Scientist: The target is an AsnC family transcriptional regulator from Ahrensia: MQCVFVQIRCKPGTGYEVADEIAKREIHSELYSTSGDYDLLMKMYLAEDKDIGKFINDHVLDIKGIERTYTTLTFKAF

The starting antibody Fv, with its heavy chain (HC) and light chain (LC) each numbered sequentially, is: VH: EVQLVESGGGLVKPGGSLKLSCAASGFDFSKKDMSWVRQTPEKRLELVAHIDYDSSSTYYPDTVKGRFTISRDNAKNTLYLQMSSLKSEDTAMYYCTRLYGYSFQPGYWGQGTTLTVSS VL: DIVMTQSHKFMSTSVGDRVSITCKASQDIEDLLAWYQQRPGQSPKLLIYSASNRLTGVPDRFTGSGSGTDFTFTISSVQAEDLAVYYCQQNYSEILTFGGGTKLEIK

Predicted complex (target, then binder):
């Protein structure tokens, strides 16, 4: 399994609707609202051979209210 | 509401073939990874096969690799398991599963369909 | 393959008692462990994922703990409807594996 973090910037006033849709899709391990340039932080686990870019495109980017995502790959948990 | 309904189980002779189906409803099937998990008469649970939502990857344990083929038809919301070269060890209840939260965590299970492989 | 071991096949208890079921992984699996309940004649039901996270609708009396190789599933006050087989399952590997199950009997 690979662990991936996705920061999500939402259109003004859509943060809760976006979070609700992510929860309905059951794609996250953890999901938080955050301060700063991004509104949500999502942790997810994917199979080692899964195309992360394709997964984000297929399961995240079509959610109404999302302006931008920023994906961080991880290599090691300490 | 998530519903998974398996069909196609039955009695088969050793060396025979059988195809299982799973009708899915209550969710966007084209967006979810799916698996077959079996429960043996000894009540052991074993992964049989896994398929990604877009069929880009499949996984099989060595016990069934080369004999079983998982497939899906996203237009029909149906998952399949084609089984060949059946052995008595394949006797089990076969469950269709949809994953929860992670790619390999069966969160939703059907009622199962029984396969018996007997002389 | 990662071997999941539940050392007790059977456990007997009474309504109101606290019971703990253990699961040991053959290697470090972090917190990537799930617990399932299978009542007689029913399909397995996911109760806990990532070692300690209850699914929505799972009663508070069910808890999970542990990380690495040693994991524990606890029922704080057993109810009559908790008669079931309990399985652990790792999803650290793409070839997921289950423990052998622990049957909880209620006296």
């Amino acid at each position: 399994m690979q662990c991936v973090f996705v920061q999500i910037r939402c259109k003004p006033g859509t943060g809760y609707e976006v979070a609700d849709e992510i929860a309905k899709r059951e794609i996250h391990s953890e999901l938080y609202s955050t301060s700063g340039d991004y509104d949500l932080l999502m942790k997810m686990y994917l199979a080692e051979d899964k195309d992360i870019g394709k997964f984000i495109n297929d399961h995240v980017l079509d959610i109404k209210g999302i302006e931008r995502t920023y994906t961080t790959l991880t290599f090691k948990a300490f | 509401e998530v519903q998974l309904v398996e069909s196609g189980g039955g009695l088969v002779k050793p060396g025979g073939s059988l195809k299982l189906s799973c009708a899915a409803s209550g969710f966007d099937f084209s967006k979810k990874d799916m698996s077959w998990v079996r429960q043996t008469p000894e009540k052991r649970l074993e992964l049989v096969a896994h398929i990604d939502y877009d069929s880009s990857s499949t996984y099989y344990p060595d016990t069934v690799k080369g004999r079983f083929t998982i497939s899906r038809d996203n237009a029909k919301n149906t998952l399949y398991l084609q089984m060949s070269s059946l052995k008595s060890e394949d006797t089990a209840m076969y469950y269709c599963t949809r994953l929860y939260g992670y790619s390999f965590q069966p969160g939703y299970w059907g009622q199962g369909t029984t396969l018996t492989v007997s002389s | 393959d990662i071997v999941m071991t539940q050392s007790h096949k059977f456990m007997s208890t009474s309504v109101g008692d606290r019971v703990s079921i253990t699961c040991k992984a053959s290697q470090d699996i972090e917190d990537l462990l799930a617990w399932y309940q299978q009542r007689p004649g029913q399909s397995p039901k996911l109760l806990i994922y990532s070692a300690s996270n209850r699914l929505t609708g799972v009663p508070d009396r069910f808890t999970g703990s542990g990380s690495g190789t040693d994991f524990t599933f606890t029922i704080s006050s057993v109810q009559a409807e908790d008669l079931a087989v309990y399985y652990c399952q790792q999803n650290y590997s793409e070839i997921l594996t289950f423990g052998g199950g622990t049957k909880l009997e209620i006296k």

Colleague: All structures and binding outcomes here are computational predictions, and none has been measured.

Scientist: LC Y49 grazes target S29, and LC Y92 makes a backbone hydrogen bond with target M1. I'm curious whether LC Y49M+Y92K holds the target more firmly than the starting parent.

Colleague: No, it is predicted to hold about as firmly, so the parent stays. M49 finds no steady contact, while K92 keeps the bond, which needs only backbone atoms.

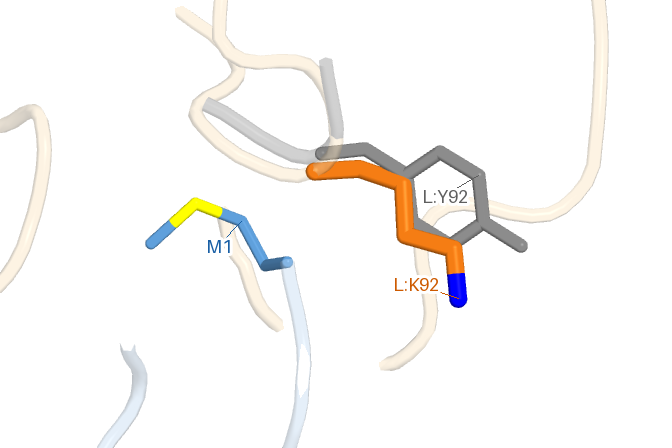
LC Y92K beside target M1, with the old side chain gray, the new one orange and the target blue. In every panel, a dashed line is a polar contact in that particular model; a bond that most other predictions lack is treated as absent in the text.

Scientist: HC G101 bonds backbone to backbone with target E26, and LC L32 rests on target M1 and Y45. Will HC G101Q+LC L32F engage the target more strongly?

Colleague: Yes, more strongly in the model, and this mutant becomes the parent. Q101 hydrogen-bonds to the target's H28 backbone and F32 covers M1 and Y45, although LC Y92 and E94 lose contacts. The new bond or the larger ring could be responsible.

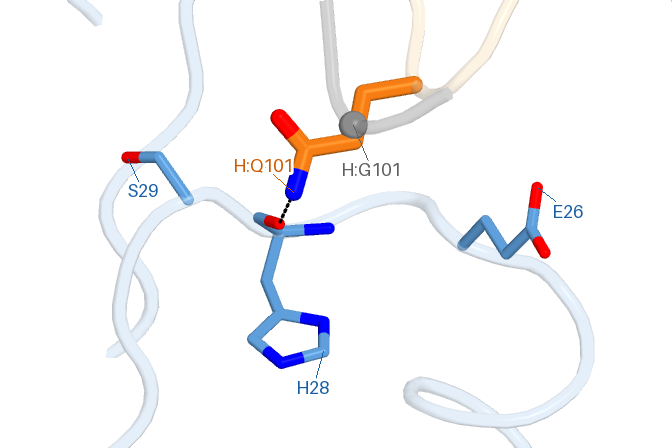
HC G101Q with target E26, H28 and S29.

Scientist: With LC F32 now against target M1 and Y45, how should LC F32S rank?

Colleague: Below the parent, by prediction. Serine hardly reaches M1 and leaves Y45, and HC Y102 loses its hold on target H59. This spot probably needs a longer side chain.

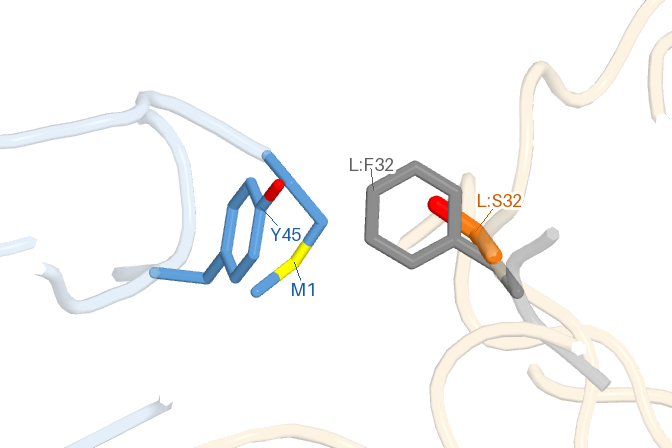
LC F32S with target M1 and Y45.

Scientist: HC Y100 lies against target E26. Does HC Y100F sacrifice binding strength?

Colleague: No, predicted strength is preserved, and the parent stays. Phenylalanine packs there too, suggesting that the hydroxyl contributes little.

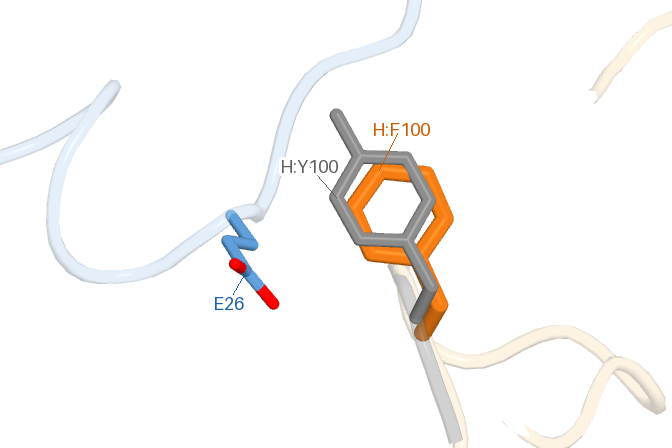
HC Y100F with target E26.

Scientist: Back to LC F32, on target M1 and Y45. Does LC F32R improve recognition?

Colleague: No, computed recognition is about the same, so F32 stays. Arginine keeps the Y45 contact, while LC E94 picks up target M1, A47 and the E48 backbone. A long side chain can apparently stand in for the ring, perhaps helped by E94.

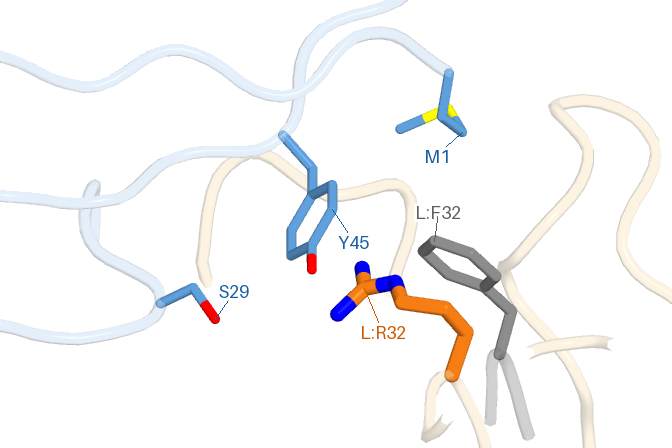
LC F32R with target M1, S29 and Y45.

Scientist: HC D33 and D52 both form salt bridges with target K50. Does HC D33N+D52G leave the target more firmly bound?

Colleague: No, far less firmly in the prediction, and the mutant is dropped. No reliable binding pose emerges. Removing both negative charges around that lysine is the likely cause, though the swaps can't be separated.

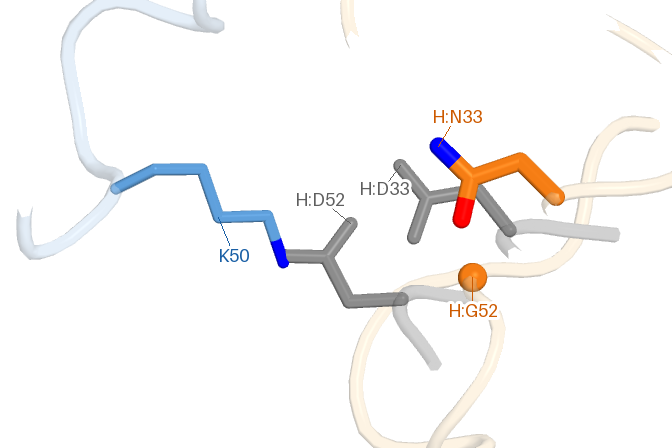
HC D33N+D52G with target K50.

Scientist: Will HC D33M, replacing just one of the acids paired with target K50, engage more strongly?

Colleague: No, modelled engagement is weaker. Methionine makes no lasting contact. HC S57 gains a hydrogen bond to K50, but that seems a poor substitute for a charge pair.

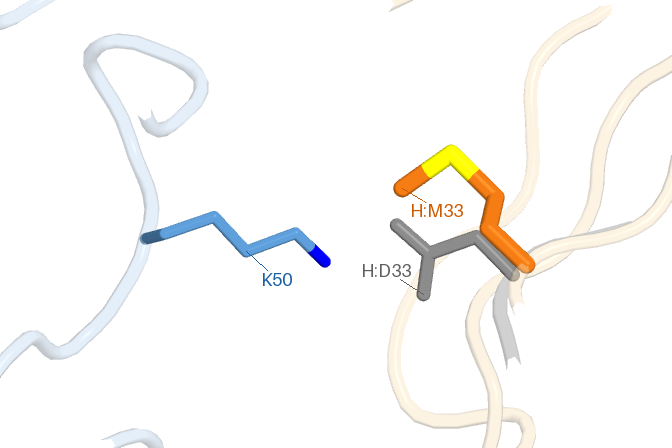
HC D33M with target K50.

Scientist: HC K32 hydrogen-bonds to the backbone of target R25. Where should HC K32Y rank?

Colleague: Below the parent in predicted binding. Tyrosine only brushes R25, while HC Q101 loses its bond to target H28 and HC Y102 leaves target H59. The ring may unsettle the neighboring CDR-H3 loop.

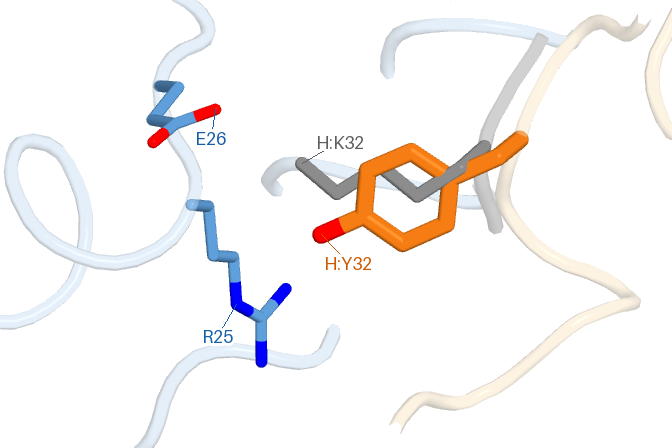
HC K32Y with target R25 and E26.

Scientist: HC D33 pairs with target K50, while HC Y53 lies on target D58 and H59 and hydrogen-bonds to D58. Does HC D33N+Y53H sacrifice strength?

Colleague: Yes, the predicted loss is large, and the model can't place the binder with confidence. Every mutant lacking D33 has fared worse, which points to its charge, but histidine's share is unknown.

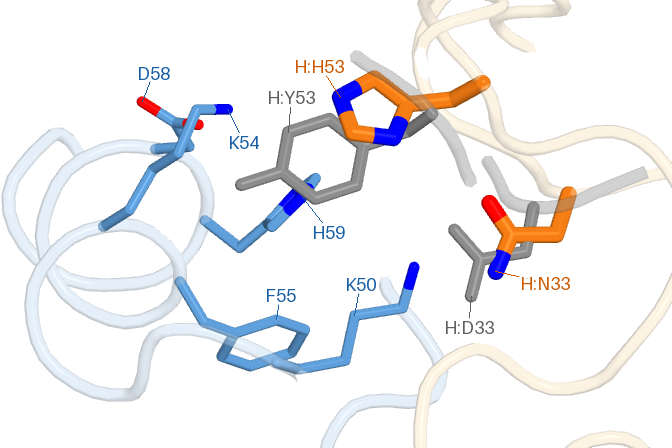
HC D33N+Y53H with target K50, D58 and H59.

Scientist: HC F104 sits against target M1 and A47. Does HC F104L improve recognition?

Colleague: No, it is predicted to be essentially unaffected, so F104 stays. Leucine covers the same pair, and HC Q101 adds packing against target E26. Hydrophobic bulk seems sufficient here, aromatic or not.

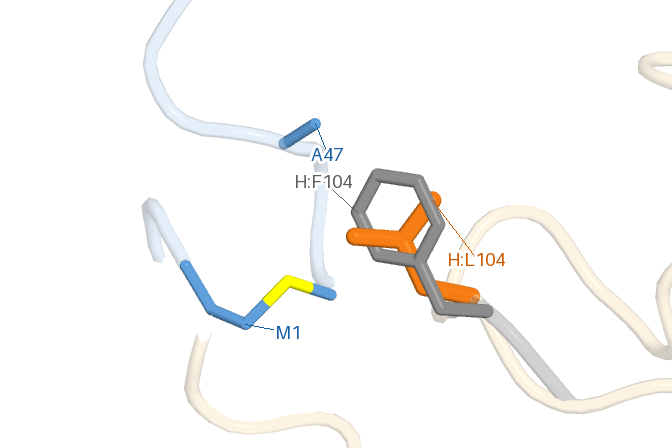
HC F104L with target M1 and A47.

Scientist: HC S57 hydrogen-bonds to target D49. I'd like to know whether HC S57L holds the target more firmly.

Colleague: Yes, more firmly as computed, making this the new parent. Leucine trades the bond for packing against target D49 and K50. Even charged residues have nonpolar stems, and covering them may be worth more than serine's bond.

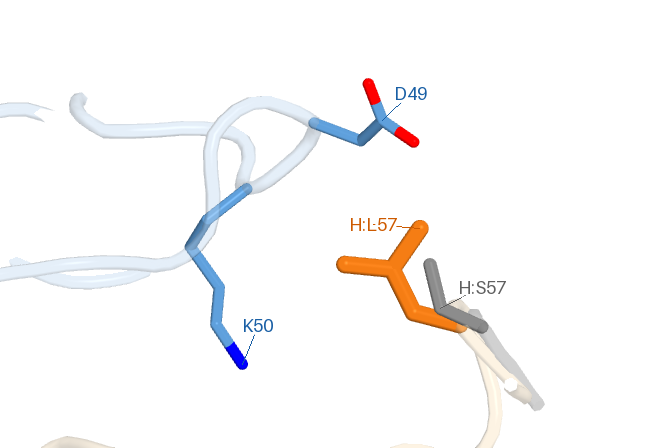
HC S57L with target D49 and K50.

Scientist: HC R98 forms a salt bridge with target E26, and HC S103 skims target M1 and Y45. Will HC R98H+S103F engage more strongly?

Colleague: No, less strongly in the model. F103 settles on target M1 and A47, but H98 has no steady partner. HC K32 takes up a salt bridge to E26, while HC Y108 loses E26 and HC Q101 loses the target's H28 backbone. Disruption around E26 plausibly outweighs the added packing, though either swap could be responsible.

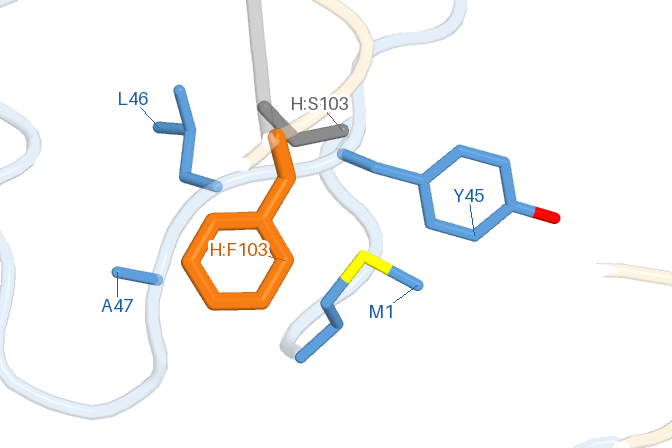
HC S103F with target M1, Y45 and A47.

Scientist: HC R98 pairs with target E26, and HC Y102 touches target I27. How should HC R98Y+Y102E rank?

Colleague: Below the parent, by prediction. Y98 scarcely meets E26, E102 lies against target F55, and the HC Q101 bond to target H28 disappears again. Both mutants without R98 suggest that its salt bridge matters, but an acid beside nonpolar F55 could also cost something.

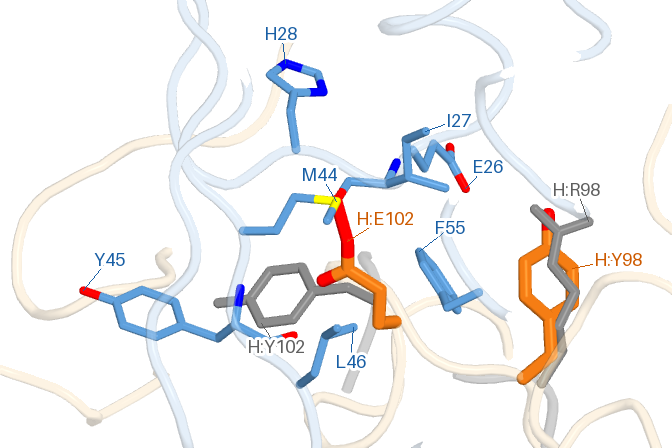
HC R98Y+Y102E with target E26, I27 and F55.

Scientist: HC S103 makes only glancing contact with target M1 and Y45. Does HC S103M sacrifice strength?

Colleague: No, predicted strength improves, and the swap joins the parent. Methionine packs against both residues. Its flexible, nonpolar side chain probably fills space that serine leaves open.

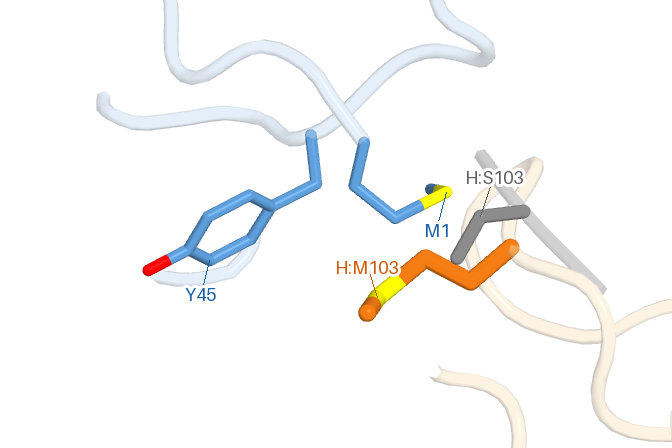
HC S103M with target M1 and Y45.

Scientist: In this parent, HC Y102 touches target I27, F55 and H59 and hydrogen-bonds to H59, while LC Y49 has no steady contact. Does HC Y102H+LC Y49W improve recognition?

Colleague: Yes, modelled recognition improves, and both swaps carry forward. H102 keeps F55 and H59 but gives up I27 and the hydrogen bond, while W49 reaches target S29 from the framework. Tryptophan's reach or histidine's smaller ring may help, but neither is tested alone.

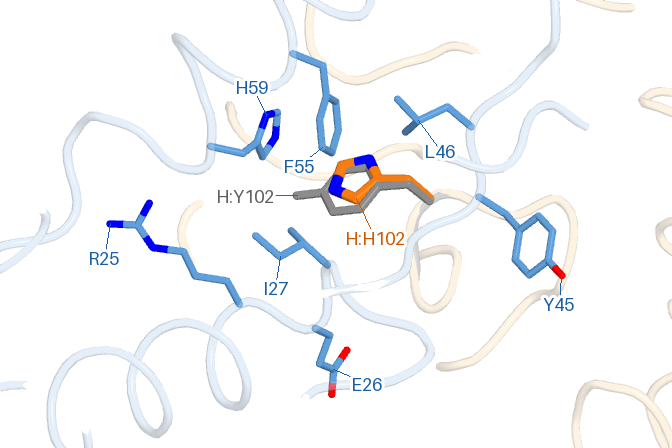
HC Y102H with target I27, F55 and H59.

Scientist: HC K32 bonds to the target's R25 backbone, and HC L57 covers target D49 and K50. Does HC K32Y+L57F leave the target more firmly bound?

Colleague: No, less firmly in the prediction, so the parent stays. Y32 keeps the backbone bond this time. F57 touches only D49, HC Y53 takes up packing on K50, and HC K31 sits near the like-charged target R25. K32Y also costs binding alone, so phenylalanine may not be to blame.

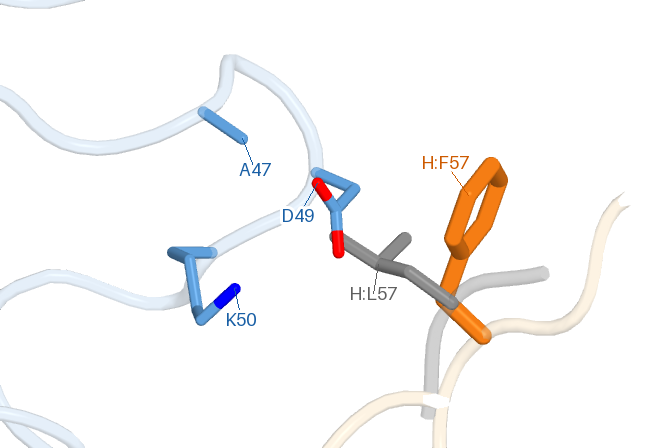
HC L57F with target A47, D49 and K50.

Scientist: Which design comes out best overall?

Colleague: The one carrying HC S57L+G101Q+Y102H+S103M and LC L32F+Y49W. It has a confidently modelled interface and is predicted to bind far better than the start: VH: EVQLVESGGGLVKPGGSLKLSCAASGFDFSKKDMSWVRQTPEKRLELVAHIDYDSSLTYYPDTVKGRFTISRDNAKNTLYLQMSSLKSEDTAMYYCTRLYQHMFQPGYWGQGTTLTVSS VL: DIVMTQSHKFMSTSVGDRVSITCKASQDIEDFLAWYQQRPGQSPKLLIWSASNRLTGVPDRFTGSGSGTDFTFTISSVQAEDLAVYYCQQNYSEILTFGGGTKLEIK

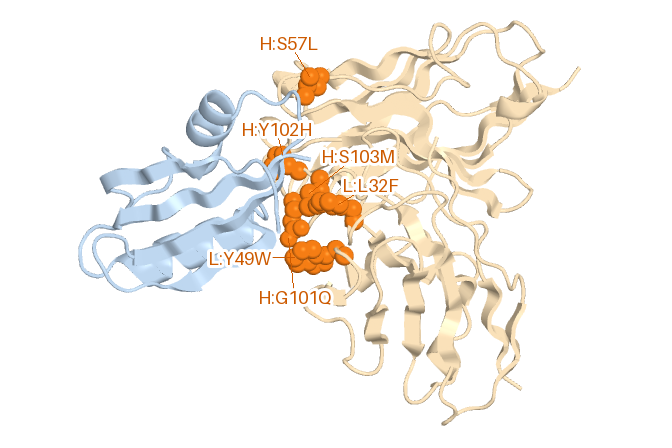
The final complex, with the target pale blue, the binder pale orange and the changed side chains as orange spheres.

Scientist: So what does this target want from a binder?

Colleague: The predictions favor keeping its charges paired and covering nearby surfaces with medium or large side chains. Target K50 wants acids at HC 33 and 52, although only D52 retains the salt bridge in the final model. Target E26 appears to want arginine at HC 98, with aromatic rings at HC 100 and 108. HC K32 and Q101 bond to the target backbone, while HC K31, Y53 and D54 meet the helix bearing target K54, D58 and H59.

The target patch of M1, Y45 and A47 favors methionine at HC 103, phenylalanine or leucine at HC 104, and something long at LC 32. Leucine suits HC 57, over target D49 and K50. HC H102 on target F55 and H59 and LC W49 on target S29 are favored as a pair.

The predictions argue against removing the acids around target K50, shrinking LC 32 to serine or putting tyrosine at HC 32. Replacing HC R98 also looks costly, though that evidence comes only from double swaps.